# Mutational analysis of a minibinder for phosphoenolpyruvate–glycerone phosphotransferase

The target was phosphoenolpyruvate–glycerone phosphotransferase from Bacillota.

Target sequence: MSTGILIVSHSEKLAQGLVELVSEMGNENVIIREAGGTSDGRLGTDAVRIQEALESSDFENCKSILIYCDLGSSIISSEMAIEMIDDDDLTEKIHLVDCPLVEGAFTGVVQASVTDDVDEIINVSKQARDMHKGDDA

Starting binder: DAELLREYEKAKIIYHIMKNIYRFIKRRFEAGGGPGAVDHRTYNAFKAAYEMMKRKYLALLALVRS

Modelled complex:
Amino acid sequence: MSTGILIVSHSEKLAQGLVELVSEMGNENVIIREAGGTSDGRLGTDAVRIQEALESSDFENCKSILIYCDLGSSIISSEMAIEMIDDDDLTEKIHLVDCPLVEGAFTGVVQASVTDDVDEIINVSKQARDMHKGDDA
Amino acid sequence: DAELLREYEKAKIIYHIMKNIYRFIKRRFEAGGGPGAVDHRTYNAFKAAYEMMKRKYLALLALVRS
Repeated sequence: MSTGILIVSHSEKLAQGLVELVSEMGNENVIIREAGGTSDGRLGTDAVRIQEALESSDFENCKSILIYCDLGSSIISSEMAIEMIDDDDLTEKIHLVDCPLVEGAFTGVVQASVTDDVDEIINVSKQARDMHKGDDA
Repeated sequence: DAELLREYEKAKIIYHIMKNIYRFIKRRFEAGGGPGAVDHRTYNAFKAAYEMMKRKYLALLALVRS
């Protein structure tokens, strides 16, 4: 196992739905989890919930862990979660990916299935910024 | 049966998603250098993923129609 993918969202249901969808493109090289909503199941972000997911044994053998966020406060909560982690070896593995959530996670999962080079995975996820919903070509 | 239909519908959805992503990646690969260029490894990965989902979708479609 080489790459962890963590979906962070204000909605647990949104995060779970995205995990379901992108997992169709995953393989044994990719561990996909979510930390959506609050720990009591409400809308919002929760830095402790994100921290617990990052520290989970599910990611312990990952070379890198990539965080995909829905909106700005999910990014802030994820940064806070990383700051709360006392394990420097773990924090060195964690990367926030600045990309659209859905297209970035899809492209990230596909790339992570064939490479453990974190820069290659992040690069393709960032290219999703330029994808249009309607293709007029 | 219900499980077959669920698997077919899921494969259909993912196939169309991967088709759009693959077309985007292919255009960037064919455009060559510059910012946002796509290398051979990335192009091949997305081509293989698209082709896998296409095969899965068409196989399930054949089973649903039989």

All structures and binding outcomes below were predicted by computer, and none was measured.

## Contacts along the two binder helices

The first variant combined Ile14→Arg and Ile17→Val in binder helix 1 with Phe46→Tyr in helix 2, and was predicted to be very harmful. Arg14 gained a salt bridge to target Glu24, while binder Lys10 lost its own. Val17 no longer reached target Leu21, and Tyr46 added hydrogen bonds to target Thr107 and Gln111. The new polar bonds may not have repaid the lost nonpolar packing.

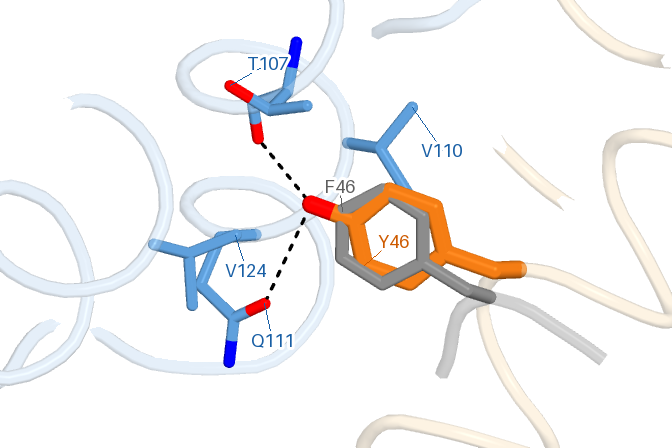
Phe46→Tyr beside target Thr107, Val110, Gln111 and Val124, with the old side chain gray, the new one orange and target residues blue. Each close-up shows one of several predicted models, with close polar atoms joined by dashes; a bond that most other predictions lack is treated as absent in the text.

Lys56→Glu, in helix 2, was predicted to be harmful. The lysine had formed a salt bridge with target Glu24, whereas the glutamate made no lasting contact and was probably repelled by it.

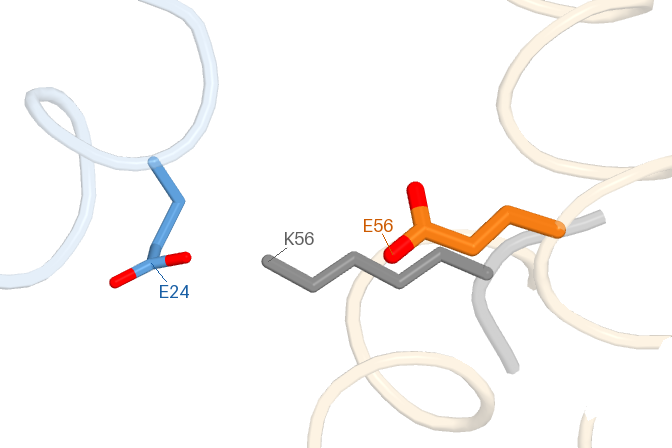
Lys56→Glu near target Glu24.

The loop mutation Asp39→Ser was harmless in the prediction, but no improvement. It removed a negative charge close to target Glu120, which the serine only grazed. Losses elsewhere, including the binder's Lys56 salt bridge, may have offset any relief.

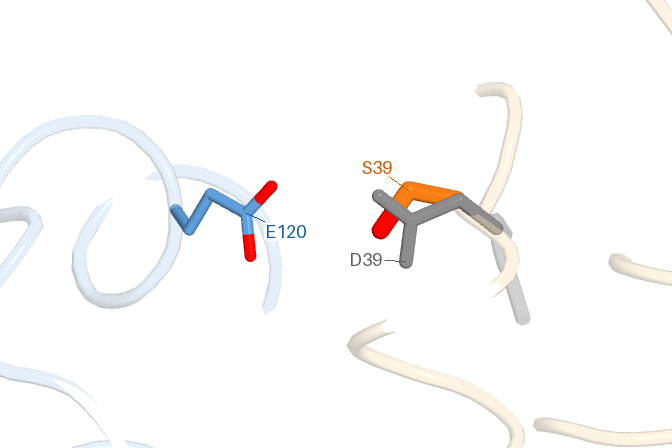
Asp39→Ser near target Glu120.

Together, Ile17→Tyr, Arg23→Asn and Ala49→Ile were predicted to be harmful. Tyr17 still lay against target Leu21 and Phe106, Ile49 still met target Val110, and Asn23 gained contact with target Ala137. The larger side chains at 17 and 49 thus found no new partners, and binder Lys56 lost its salt bridge. No single cause could be identified.

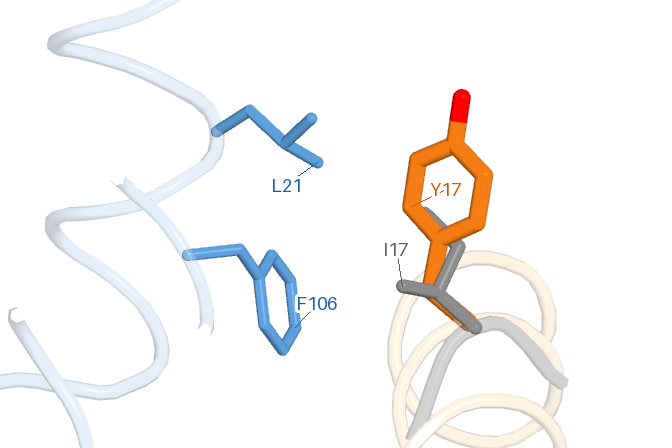
Ile17→Tyr beside target Leu21 and Phe106.

Ile14→Leu, Phe24→Glu and Phe46→Tyr made a combination predicted to be severely harmful. The binder could not be placed reliably, so its new contacts were unknown. Phe24 had rested on target Gln127, Asp130 and Met131, where a glutamate could face charge repulsion. Tyr46 had now appeared in two poor variants, though never alone.

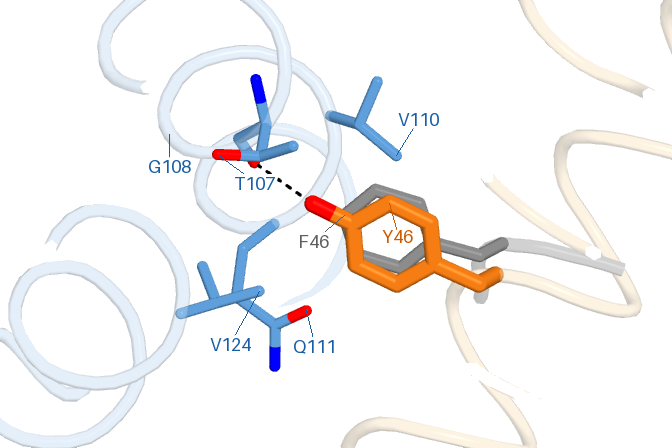
Phe46→Tyr with target Thr107, Val110, Gln111 and Val124.

Ile14→Val alone was predicted to be helpful, and this variant became the best design so far. Valine kept the isoleucine's packing against target Leu21, Glu24 and Met25. The shorter side chain may have let helix 1 sit more comfortably, but the contacts did not explain the gain.

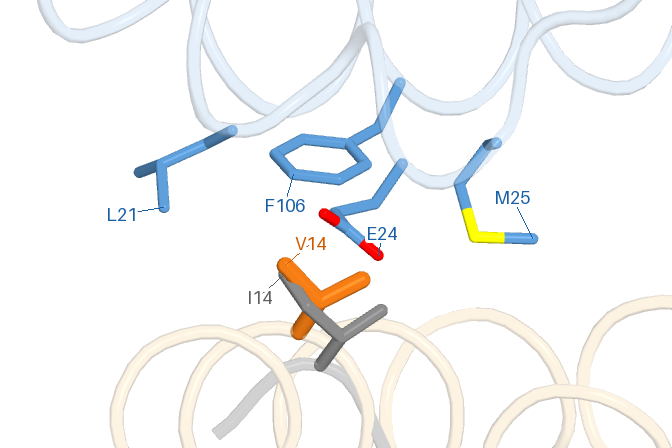
Ile14→Val among target Leu21, Glu24, Met25 and Phe106.

## Helix 2 and the surface around target Val110 and Val114

On the Val14 design, Arg41→Tyr was predicted to be harmless, without benefit, and was not kept. Arginine's salt bridge to target Glu120 gave way to packing on target Val114 and a hydrogen bond to its backbone, apparently an even exchange.

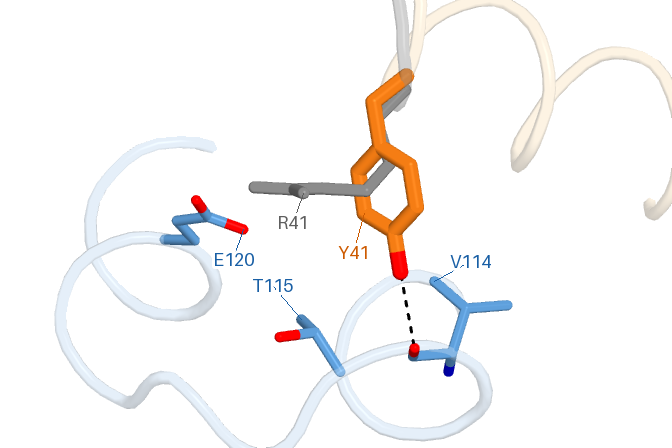
Arg41→Tyr near target Val114, Thr115 and Glu120.

The variant with Lys10→Gln, Arg27→Ser and Thr42→Ile was predicted to be strongly harmful. Gln10 made a hydrogen bond to target Glu24 in place of a salt bridge, and Ser27 lost the bridge to target Asp136. Ile42 reached target Val124 but could not keep threonine's hydrogen bond to target Gln111. Removing two positive charges facing acidic residues plausibly contributed.

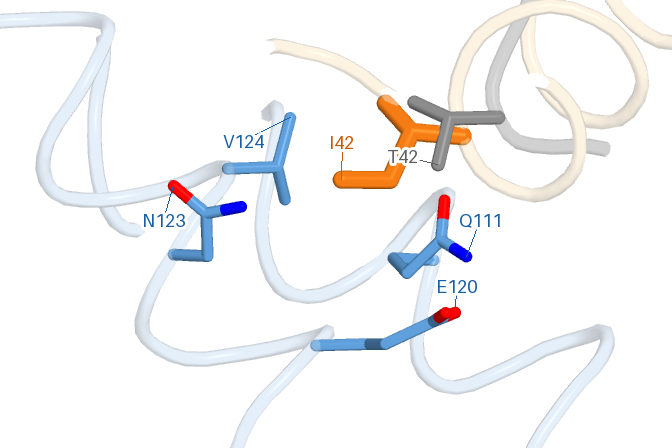
Thr42→Ile near target Gln111, Glu120, Asn123 and Val124.

Arg6→Trp, Arg41→Gln and Phe46→His were jointly predicted to be helpful, and all three joined Val14 in the best design so far. Arg6 had made no lasting contact, but Trp6 packed against target Glu20 and hydrogen-bonded to it. Binder Lys10 also gained a salt bridge to Glu20 and contact with target Leu21. Gln41 traded the Glu120 bridge for packing on target Val114, while His46 stayed on target Thr107 and Val110 but left Val124. The richer network around Glu20 was a possible source of the gain.

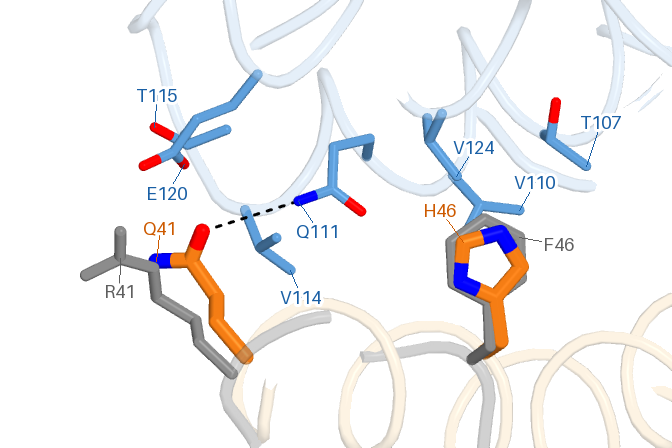
Phe46→His and Arg41→Gln with target Thr107, Val110, Val114, Glu120 and Val124.

Adding Phe24→His, Gly36→Ser and Ser66→Gln was predicted to be harmless, with no advantage. His24 kept the ring packing on target Asp130 and Met131 and hydrogen-bonded to target Gln127. The backbone of loop residue Ser36 also bonded to Gln127, while position 66 stayed out of contact. None was carried forward.

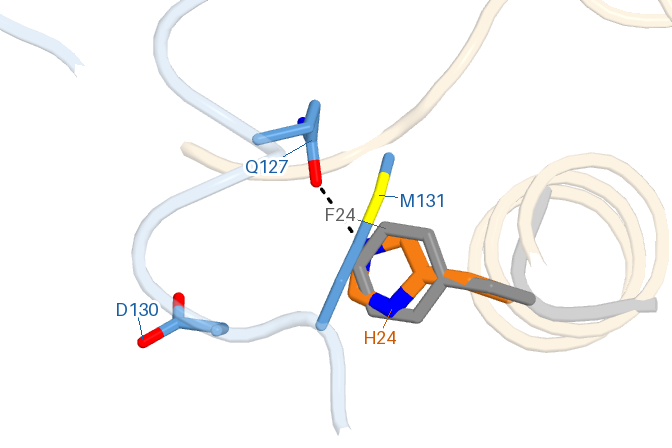
Phe24→His beside target Gln127, Asp130 and Met131.

The reversion Gln41→Arg left predicted binding essentially unchanged, and glutamine was retained. Arginine kept the contact with target Val114, added Thr115 and restored the Glu120 salt bridge. This suggested that the earlier gain owed more to binder Trp6, His46 or both than to Gln41.

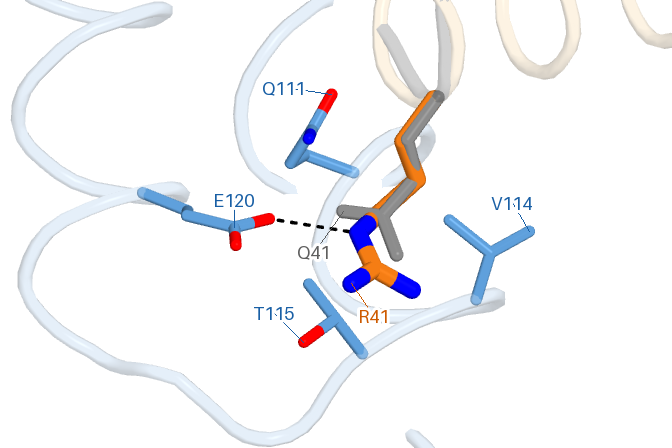
Gln41→Arg near target Gln111, Val114, Thr115 and Glu120.

## The binder's outer surface and the patch around target Met131

Lys12→Glu, Gly32→Asn and Ala59→Arg, one each in helix 1, the loop and helix 2, were collectively predicted to be harmful. None of these positions touched the target consistently before or after, so the contacts left the result unexplained.

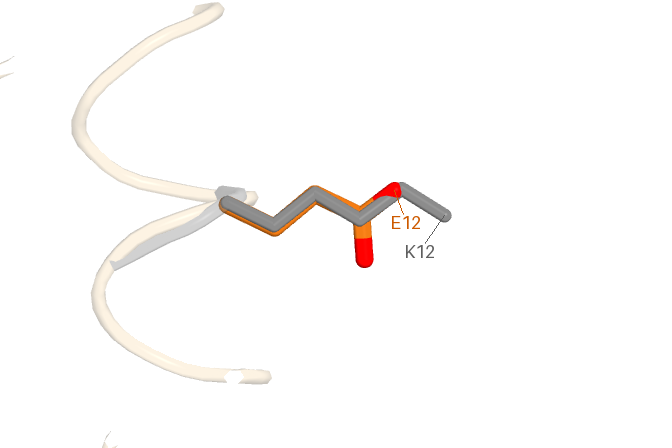
Lys12→Glu, with no target residue close enough to be drawn.

For Ile17→Ser, Phe24→Leu and Ala37→Arg, the predicted effect was very harmful. Ser17 still met target Phe106, but offered that ring far less nonpolar surface. Leu24 kept target Gln127 and Met131 and lost Asp130, while position 37 in the loop remained marginal. Thinner packing along helix 1 was a plausible cause.

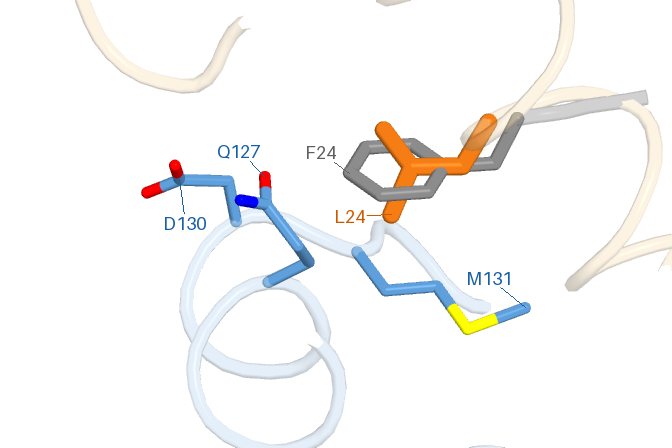
Phe24→Leu beside target Gln127, Asp130 and Met131.

On its own, Phe24→His was predicted to be harmless but no better, so phenylalanine stayed. Histidine again packed on target Asp130 and Met131 and bonded to target Gln127, while binder Arg28 lost its hydrogen bond to Gln127. Either flat ring seemed to suit this partly polar patch.

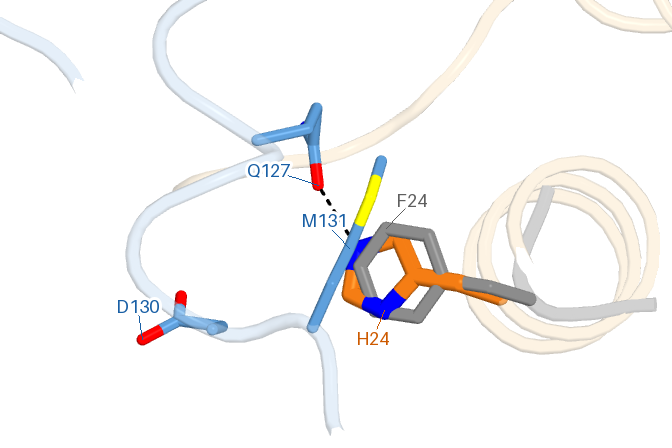
Phe24→His against target Gln127, Asp130 and Met131.

## Helix 1 and its acidic and nonpolar partners

Lys10→Met was predicted to be severely harmful. Lysine had packed along target Glu20, Leu21 and Glu24 and formed salt bridges with both glutamates. Methionine, similar in length but uncharged, kept only the packing on Glu20 and Leu21. Binder Trp6 also lost its hydrogen bond to Glu20.

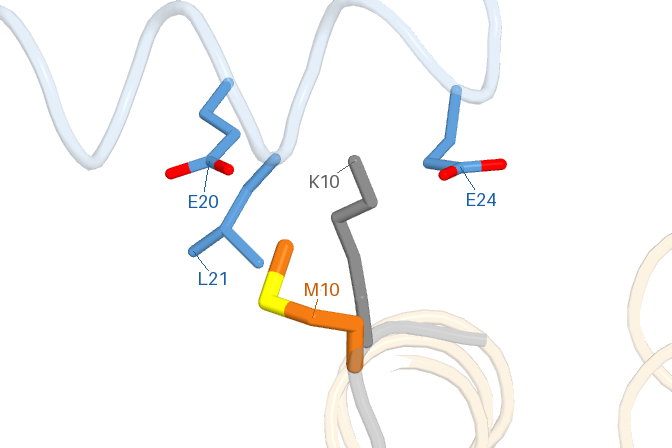
Lys10→Met beside target Glu20, Leu21 and Glu24.

Lys10→Phe was likewise very harmful in the prediction. The ring touched all three of those target residues, yet both salt bridges and the Trp6 hydrogen bond disappeared. Taken with the methionine variant, this indicated that packing could not replace the positive charge.

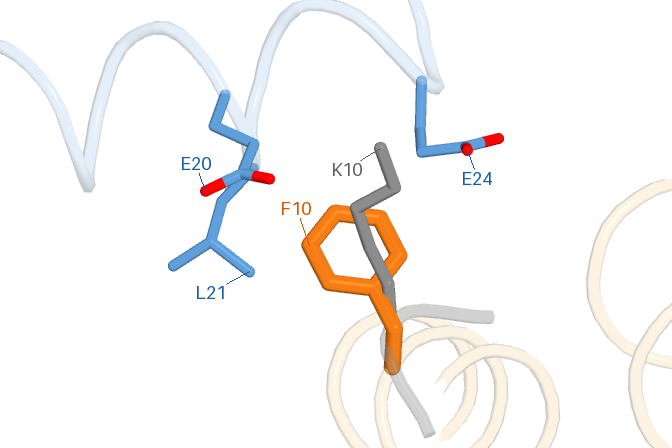
Lys10→Phe beside target Glu20, Leu21 and Glu24.

Arg28→Tyr was predicted to be harmful. Arginine had hydrogen-bonded to target Gln127 and formed a salt bridge with target Asp130, which tyrosine merely brushed. The charge pair probably mattered more, since the hydrogen bond had been lost without penalty in the Phe24→His variant.

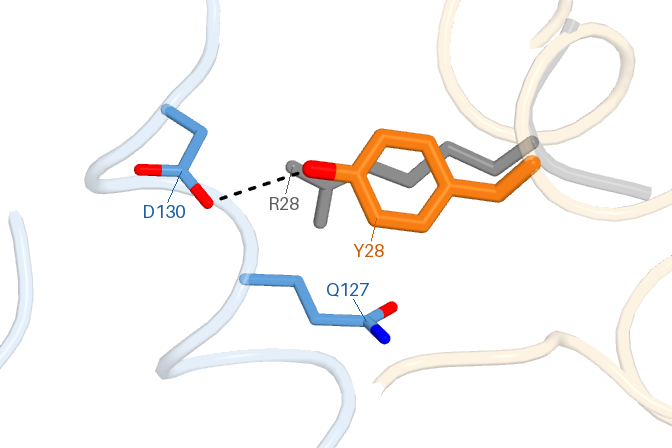
Arg28→Tyr near target Gln127 and Asp130.

The combination of Ile21→Asn, Arg28→Val and Ala37→Tyr was predicted to be highly harmful, and no dependable binding arrangement emerged. Ile21 had packed between target Phe106 and Met131, a nonpolar site likely to disfavor asparagine. Val28 could not pair with target Asp130, and Ala37 had only skimmed target Gln127. Their separate contributions were unresolved.

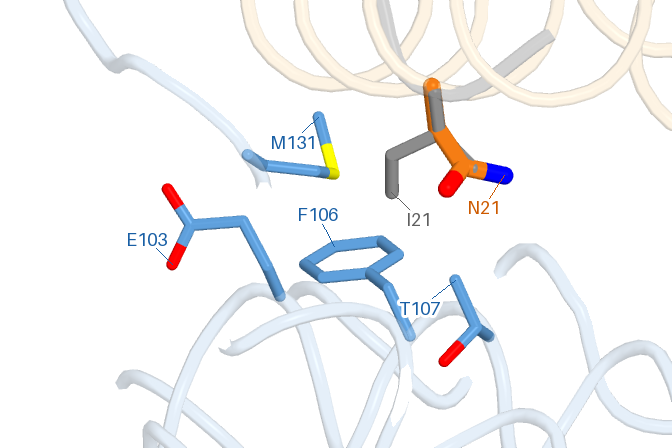
Ile21→Asn, with the variant laid onto the earlier design's pose, near target Glu103, Phe106, Thr107 and Met131.

## What the target favors

The best design overall carried Arg6→Trp, Ile14→Val, Arg41→Gln and Phe46→His. It was predicted to bind far better than the starting binder, with a confidently modelled interface.

Final binder: DAELLWEYEKAKIVYHIMKNIYRFIKRRFEAGGGPGAVDHQTYNAHKAAYEMMKRKYLALLALVRS

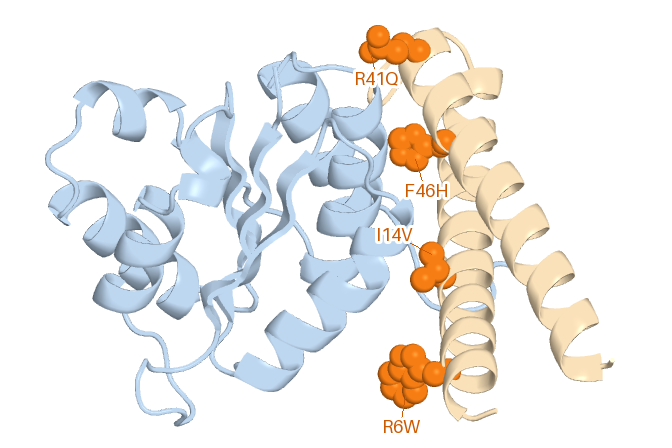
The final complex, with the target pale blue, the binder pale orange and the side chains that differ from the start as orange spheres.

The predictions favored a nonpolar center flanked by positive charges. Binder Ile13, Val14, Ile17, Met18, Ile21, Ala49 and Met53 covered target Leu21, Met25, Phe106, Val110 and Met131. Valine was preferred to isoleucine at 14, and variants with polar residues at 14, 17 or 21 fared very poorly, although always alongside other mutations.

The clearest need was lysine at binder position 10, between target Glu20 and Glu24. Arg28 opposite target Asp130 was also favored, as was lysine over glutamate at 56, near Glu24. Position 24 accepted phenylalanine or histidine against target Met131. Trp6 on target Glu20 and His46 on target Thr107 and Val110 belonged to the best design, but neither was tested alone. Position 41 tolerated arginine, glutamine or tyrosine, so its salt bridge to target Glu120 appeared dispensable.

The predictions argued against removing the positive charge at 10 or 28, placing an acid at 56 and, less certainly, using tyrosine at 46 or weakening the nonpolar center.